# Minibinder variants against an aminodeoxyfutalosine deaminase/imidazolonepropionase-like protein

The target was the aminodeoxyfutalosine deaminase/imidazolonepropionase-like composite domain-containing protein.

Target sequence: MLTLHRVRAVRLAPAEDPEGAEPLLGYAVVVDGDRLAAVGPYEELLAAYGTGVPPAHAGPGAQGSIRIREWDGTLTPGRHEPDGAALLEATYHPDPREAAELGTEPLTGAALAALPMTEARWGASARRGLQRLLALGTTTLAGPFTHPAVRTAVQRSGIRQTPRTSPMSPARADGVAEAPARSLVPGAPADFAVFAPDGSCLATVLAGRLVHRRR

Starting binder: MTLRERLAELYDQFEQAQYDALNDPMDPDDSEDARAEIRRLWRRFYELDEQFDEVERQIEAAERAAQ

Computed backbone of the complex, before any changes:
């Protein structure tokens, strides 16, 4: 199924990269399955894909099959979380039913050390942490992870795991693995986020599927 | 119920469906039953997403008609 995402602007690469430094006003993206089919001016994409007819062939009911989603923000490549182990294995993400006792904010350090952690509790915490990452527009995550339940949670989330930078090439200030290439080009994975002017994430799309939508 | 009230209800259901799909403890590698359950949870999420889009289209049409 084809989906056209209409936004105010598109950044083709992360804003810190030269290719992403300037948002492209009036651009949109077309998603086909789990891949980007096209990136370009909205009107051109609408003319080419708006009937919902696959470019080479029409299926039954094709005229009503294209979905158009409109977001009042800037569409960018998905964010990268460079320190997945700290986020998921040195941080506890509370269950909403624990909020009266633990609050809603992630727990680290002494507060975490005071919790009776089990493999199952680490898995549940990791799933909630991954949900928070998706809500922030994150589509890639650096490992590795030591808990089997955390590894399973990461795999199930669909967030793409990248290798950690080796000890021989540490990042200077934060020890962060180099971020994966995340350019929005036709044929690339449909992994992206849309950010409102206030910086909040309006939507996260992972492998072409909407996995987060802000209220 | 108004369209905006329906949208708010759908948003709550969508958030719950997203939570359920991402936080189900079953491992898809364990069994076909586990894989089927995970597929069912994601199907629910996408069904609500479709209803969300439909209600948004109705709100847009109503606002356009009121112009």
């Amino acid at each position: 199924m084809l989906t056209l995402h209409r936004v105010r602007a598109v950044r083709l690469a992360p804003a810190e990269d030269p290719e992403g430094a300037e948002p492209l006003l009036g651009y949109a993206v077309v998603v086909d399955g789990d891949r980007l089919a096209a990136v370009g001016p909205y009107e051109e994409l609408l003319a080419a894909y708006g009937t919902g007819v696959p470019p080479a062939h029409a299926g039954p009911g094709a005229q009503g099959s294209i979905r158009i989603r409109e977001w009042d923000g800037t569409l960018t490549p998905g964010r990268h979380e460079p320190d997945g182990a700290a986020l998921l294995e040195a941080t506890y993400h509370p269950d909403p039913r624990e909020a009266a006792e633990l609050g809603t904010e992630p727990l680290t350090g002494a507060a975490l050390a005071a919790l009776p952690m089990t493999e199952a509790r680490w898995g549940a915490s990791a799933r909630r942490g991954l949900q928070r990452l998706l809500a922030l527009g994150t589509t890639t995550l650096a490992g590795p992870f030591t808990h089997p339940a955390v590894r399973t949670a990461v795999q199930r989330s669909g967030i793409r795991q990248t290798p950690r930078t080796s000890p021989m090439s540490p990042a200077r200030a934060d020890g962060v693995a180099e971020a994966p290439a995340r350019s929005l080009v036709p044929g690339a994975p449909a992994d992206f986020a849309v950010f409102a002017p206030d910086g909040s994430c309006l939507a996260t799309v992972l492998a072409g599927r909407l996995v987060h939508r802000r209220r | 119920m108004t369209l905006r009230e329906r949208l708010a209800e759908l948003y709550d259901q969508f958030e719950q469906a997203q939570y359920d799909a991402l936080n189900d403890p079953m491992d898809p590698d364990d069994s076909e039953d586990a894989r089927a359950e995970i597929r069912r949870l994601w199907r629910r999420f996408y069904e609500l997403d479709e209803q969300f889009d439909e209600v948004e289209r109705q709100i847009e049409a109503a606002e356009r008609a009121a112009q």

All structures here were predicted by computer, and the outcomes were calculated from their interfaces rather than measured.

1. For the Y11W+E56K variant, predicted binding grew stronger than that of the starting binder, making it the current lead. In the binder's first helix, Tyr11 had hydrogen-bonded to the backbone of target Arg214 and rested against Arg214 and Arg215. The larger Trp11 gave up that bond but also reached target Arg213. In the second helix, Lys56 replaced the Glu56 salt bridge to that arginine with a nearby positive charge. Binder Gln18 moved its hydrogen bond from the backbone of target Val211 to that of Arg213, binder Tyr46 gained one to the backbone of target Leu210, and the salt bridges to target Arg215 disappeared. The new contacts may have outweighed the poorer charge pairing, but neither substitution was tested alone.

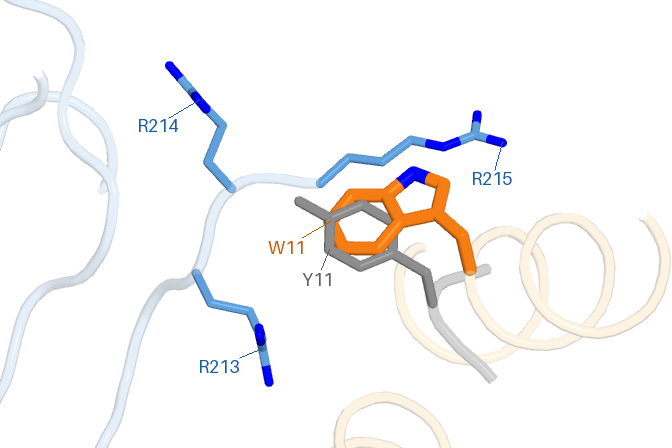
Y11W beside target Arg213, Arg214 and Arg215, with the old side chain in gray, the new one in orange and target residues in blue. Here and below, any dashes link polar atoms that lie close in one sampled model; the description keeps to bonds found in a majority of the models.

2. Next to the current lead, the D49G+E50D variant was predicted to bind far worse. Asp49, in the binder's second helix, had formed salt bridges with target Arg67, Arg69 and Arg213, whereas its neighbor Glu50 only grazed Arg67. The variant could not be placed reliably on the target. Removing the acid from this arginine cluster was the likeliest cause, although glycine may also have loosened the helix.

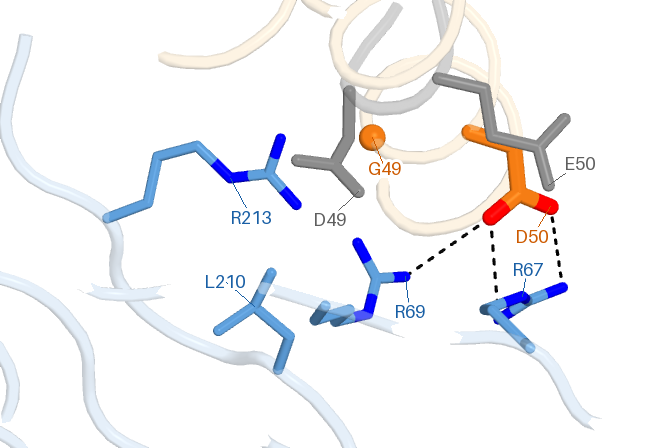
D49G+E50D with target Arg67, Arg69, Leu210 and Arg213.

3. In the predictions, the Q18M+D24P variant performed worse than the current lead. Binder Met18 lay against target Val211 and His212 but lost the hydrogen bond that glutamine had made to the Arg213 backbone. Farther along the first helix, Asp24 had brushed target Arg127, and Pro24 made no lasting contact. The missing bond, helix strain from proline, or both could have been responsible.

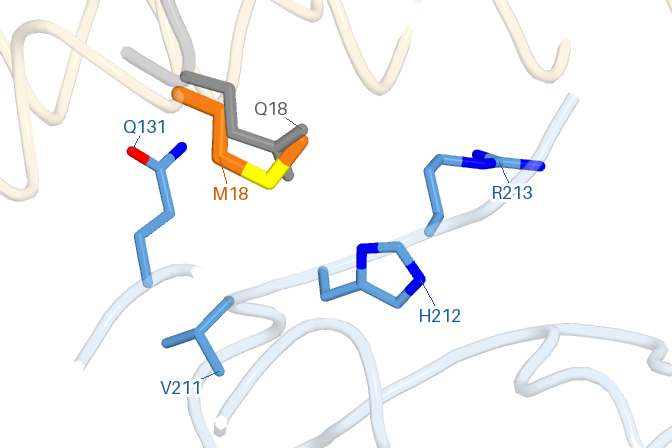
Q18M among target Gln131, Val211, His212 and Arg213.

4. P25D+F52D in the binder was expected to lower affinity sharply. Pro25, late in the first helix, had hardly met target Arg127, while Phe52 in the second helix had leaned on target Arg213 and Arg215. No dependable binding arrangement emerged. Extra acids were apparently not enough to suit this arginine-rich surface, perhaps because aspartate supplies little packing and supports helices poorly.

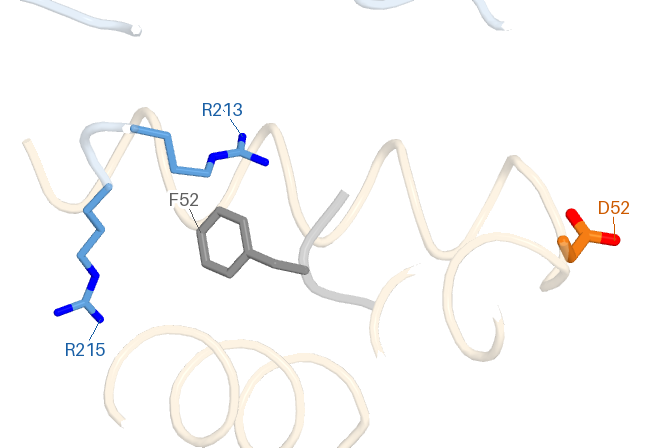
F52D near target Arg213 and Arg215, with the variant laid onto the earlier design's pose.

5. With P25Q, the modelled association improved greatly, and this variant became the current lead. Where proline had only skimmed target Arg127, Gln25 hydrogen-bonded to the backbone of target Arg156. Binder Tyr19 also gained packing and a backbone hydrogen bond with target Gln131, while binder Asn23 lost its bond to that residue. Glutamine probably helped by offering a hydrogen-bond donor, and it may have eased the end of the helix as well.

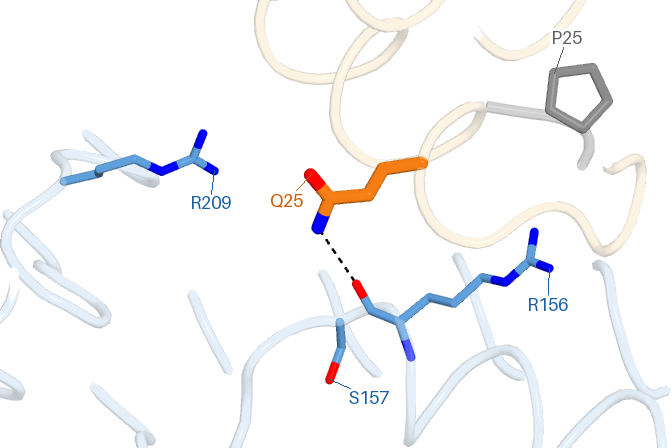
P25Q with target Arg156, Ser157 and Arg209, with the old binder laid onto the new pose.

6. For the W42L variant, the computed strength of binding fell steeply. Trp42, in the binder's second helix, had sat against Val211 on a target strand, and with leucine the binder's position became uncertain. The smaller side chain presumably could not cover this nonpolar patch as the broad indole ring had.

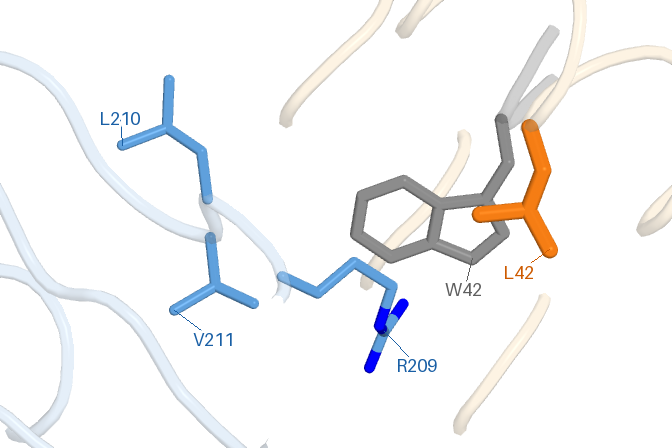
W42L beside target Arg209, Leu210 and Val211.

7. Compared with the current lead, the D49E+E50K variant was predicted to bind less well. Binder Glu49 kept the salt bridges to target Arg67 and Arg69 but lost the one to Arg213, and binder Lys50 made no consistent contact. The longer acid may have fitted the cluster less neatly, or lysine may have added unwelcome positive charge nearby.

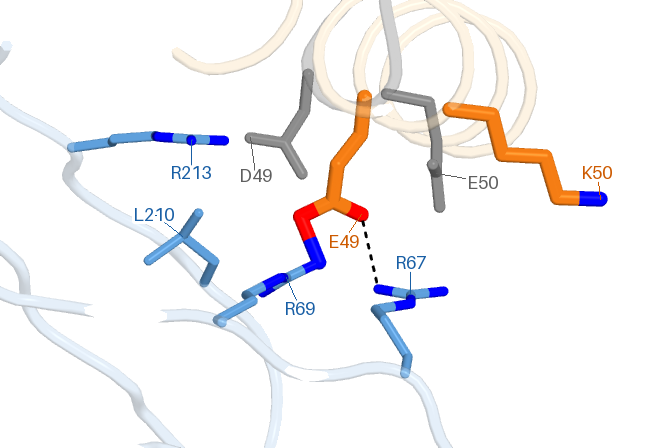
D49E+E50K with target Arg67, Arg69, Leu210 and Arg213.

8. Against the target, the A8I+F45I variant was computed to perform far worse than the current lead. Ala8, in the first helix, had scarcely reached target Arg215, whereas Phe45, in the second, had pressed against target Leu210. Neither isoleucine held a contact. Binder Trp42 also left target Val211, and binder Gln18 and Tyr46 lost their hydrogen bonds to the target backbone. This suggested that Phe45 helped seat the binder along the strand, though its effect was not isolated.

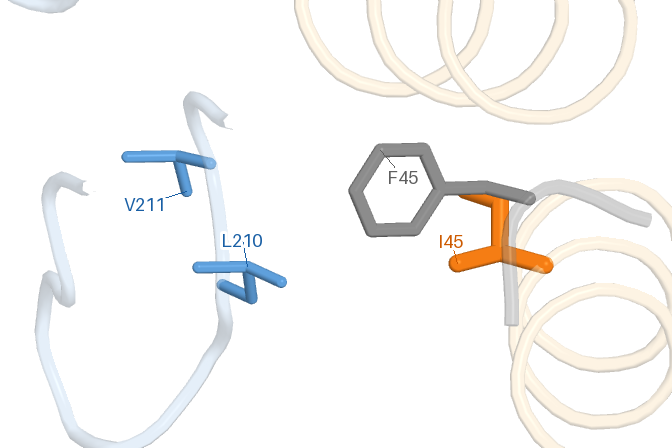
F45I beside target Leu210 and Val211.

9. D30Y in the binder was expected to lower affinity. Asp30, in the loop between the helices, had formed a salt bridge with target Arg156. Tyr30 bonded to that arginine through its backbone instead, and binder Pro28 settled against target Thr152. The cost may have come from fitting a bulky ring into the loop while giving up the charge pair.

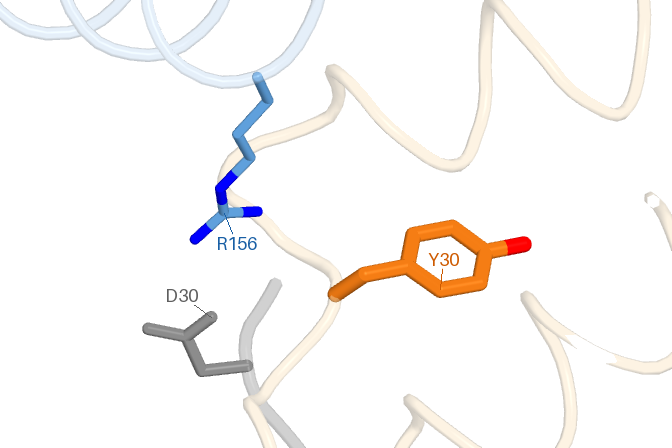
D30Y next to target Arg156.

10. With D12L+Y46R, the predicted association seemed to hold, and the current lead was kept. Neither Asp12 nor Leu12 in the first helix engaged the target steadily. In the second helix, Arg46 lost the packing and hydrogen bond that Tyr46 had made with target Leu210, so those contacts appeared dispensable, unless Leu12 compensated indirectly.

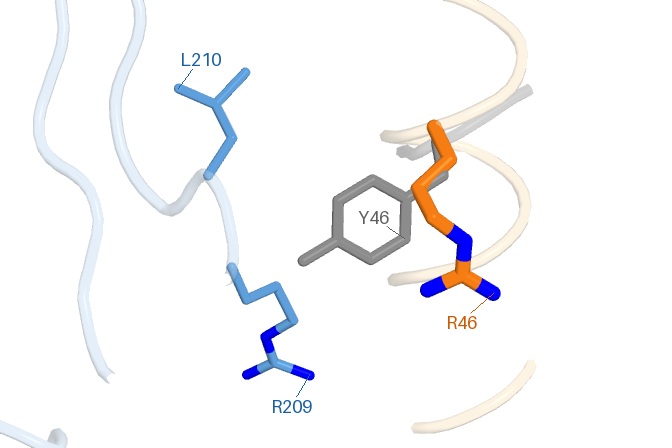
Y46R beside target Arg209 and Leu210.

11. For the Y19F+N23M variant, predicted binding weakened. In the first helix, Phe19 still lay against target Gln131 but no longer bonded to it through the backbone. Binder Met23 exchanged the asparagine's hydrogen bond with target Arg127 for packing against Arg127 and Arg128, and binder Met26 drew away from target Ala153. Nonpolar contact seemed a poor replacement for hydrogen bonding along this target helix.

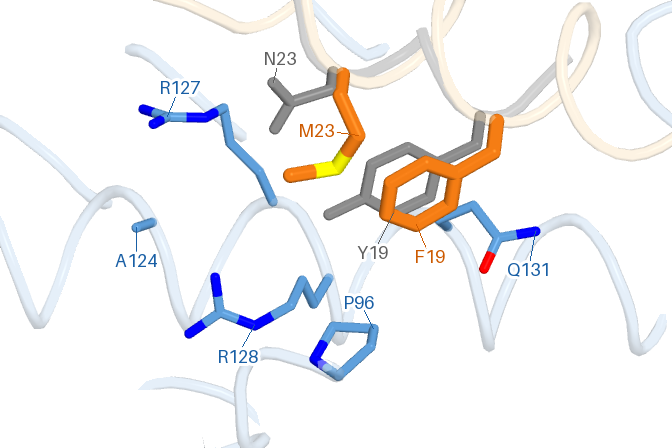
Y19F+N23M among target Pro96, Ala124, Arg127, Arg128 and Gln131.

12. Next to the current lead, the Q18W variant bound worse in the model. Binder Trp18 touched target Gln131 and His212, but hydrogen-bonded to the backbone of Val211 instead of Arg213. Binder Phe45 also lost contact with target Leu210. As with methionine, a more hydrophobic side chain apparently could not stand in for the slim glutamine amide beside the strand.

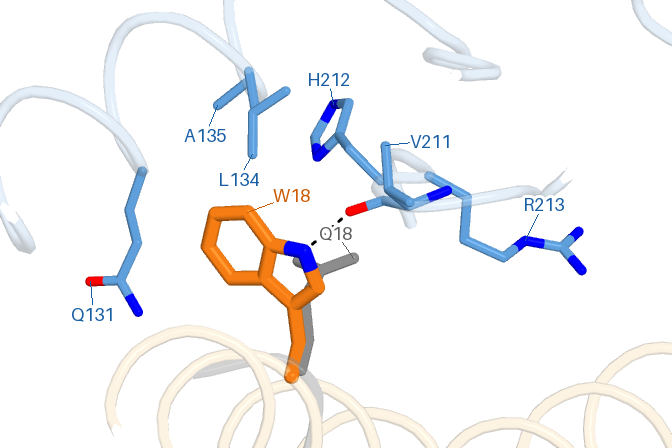
Q18W among target Gln131, Leu134, Ala135, Val211, His212 and Arg213.

13. The F52I+E60A variant was predicted to perform better than the current lead and replaced it. In the second helix, Ile52 touched target Arg213 more lightly than phenylalanine had, and position 60 had no regular partner before or after. Elsewhere, binder Glu15 gained a salt bridge to target Arg215, binder Tyr19 met target Arg128, and the backbone of binder Asp49 bonded to target Arg213, while binder Gln18 left target His212. Contacts at the substituted sites did not explain the gain, which may have reflected a small repositioning of the binder.

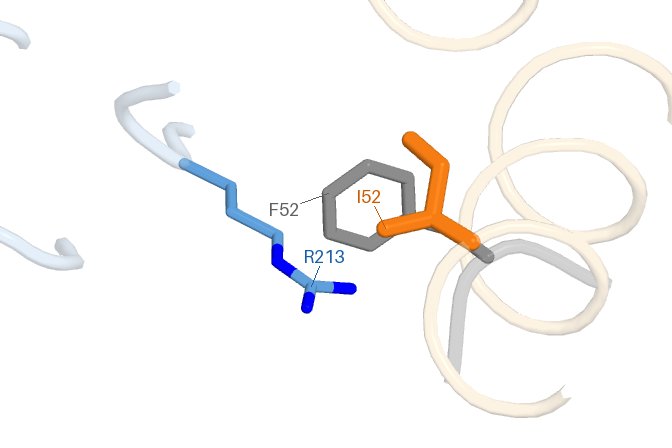
F52I next to target Arg213.

14. W11D in the binder was expected to leave affinity intact and was not carried forward. Trp11 had spanned target Arg213, Arg214 and Arg215, whereas Asp11 touched only Arg215. Binder Ile52 moved against target Arg213, and binder Asp53 gained a salt bridge with target Arg69. These contacts, with a negative charge near the target's basic tail, may have offset the loss of the ring.

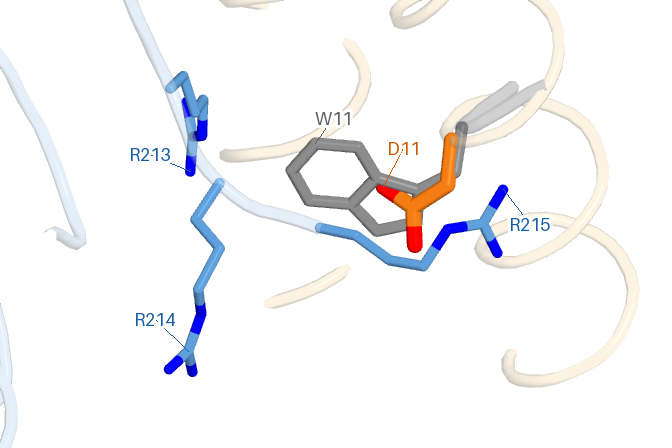
W11D beside target Arg213, Arg214 and Arg215.

15. With D30T, the modelled association stayed about the same, and the current lead was retained. In the binder's loop, Thr30 only brushed target Arg156, with which Asp30 had formed a salt bridge. That bridge therefore seemed optional, and the earlier decline with tyrosine more probably arose from its bulk.

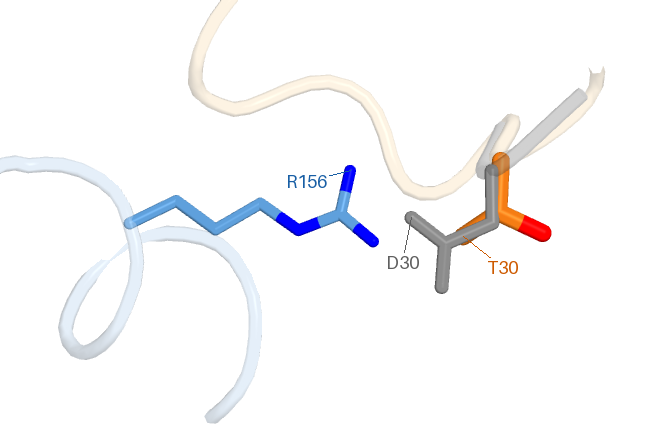
D30T next to target Arg156.

The best design overall was variant 13, which carried Y11W+P25Q+F52I+E56K+E60A. It was predicted to bind far better than the starting binder, with a confidently modelled interface.

Final binder: MTLRERLAELWDQFEQAQYDALNDQMDPDDSEDARAEIRRLWRRFYELDEQIDEVKRQIAAAERAAQ

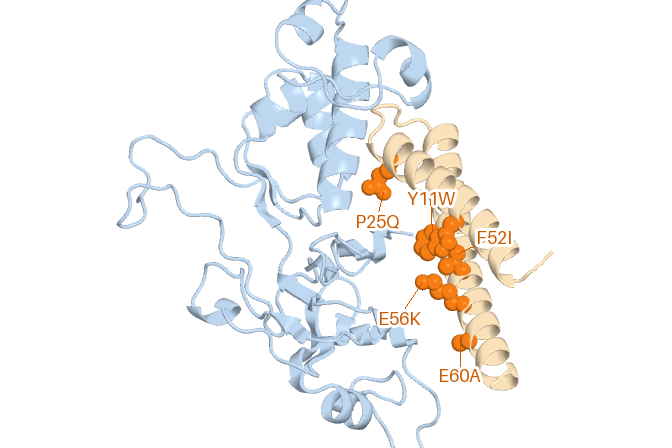
The final complex, with the target in pale blue, the binder in pale orange and side chains that differ from the start as orange spheres.

For this target, the predictions favored a second helix with large aromatics, Trp42 and probably Phe45, over target Leu210 and Val211, and a short acid, Asp49, facing target Arg67, Arg69 and Arg213. In the first helix they favored hydrogen-bonding amides: Gln25 at the backbone of target Arg156, Gln18 at the backbone of target Arg213 and, less certainly, Asn23 at target Arg127. Binder position 52 was nonpolar in every lead, while positions 11 and 46 tolerated very different side chains, and position 30 accepted a small polar one.

The predictions argued against shrinking the aromatics at binder positions 42 and 45, removing or lengthening the acid at 49, making the amides hydrophobic, or putting a bulky ring at 30. They also disfavored the pair of aspartates at 25 and 52, so despite the target's many arginines, negative charge appeared useful only where it was well placed.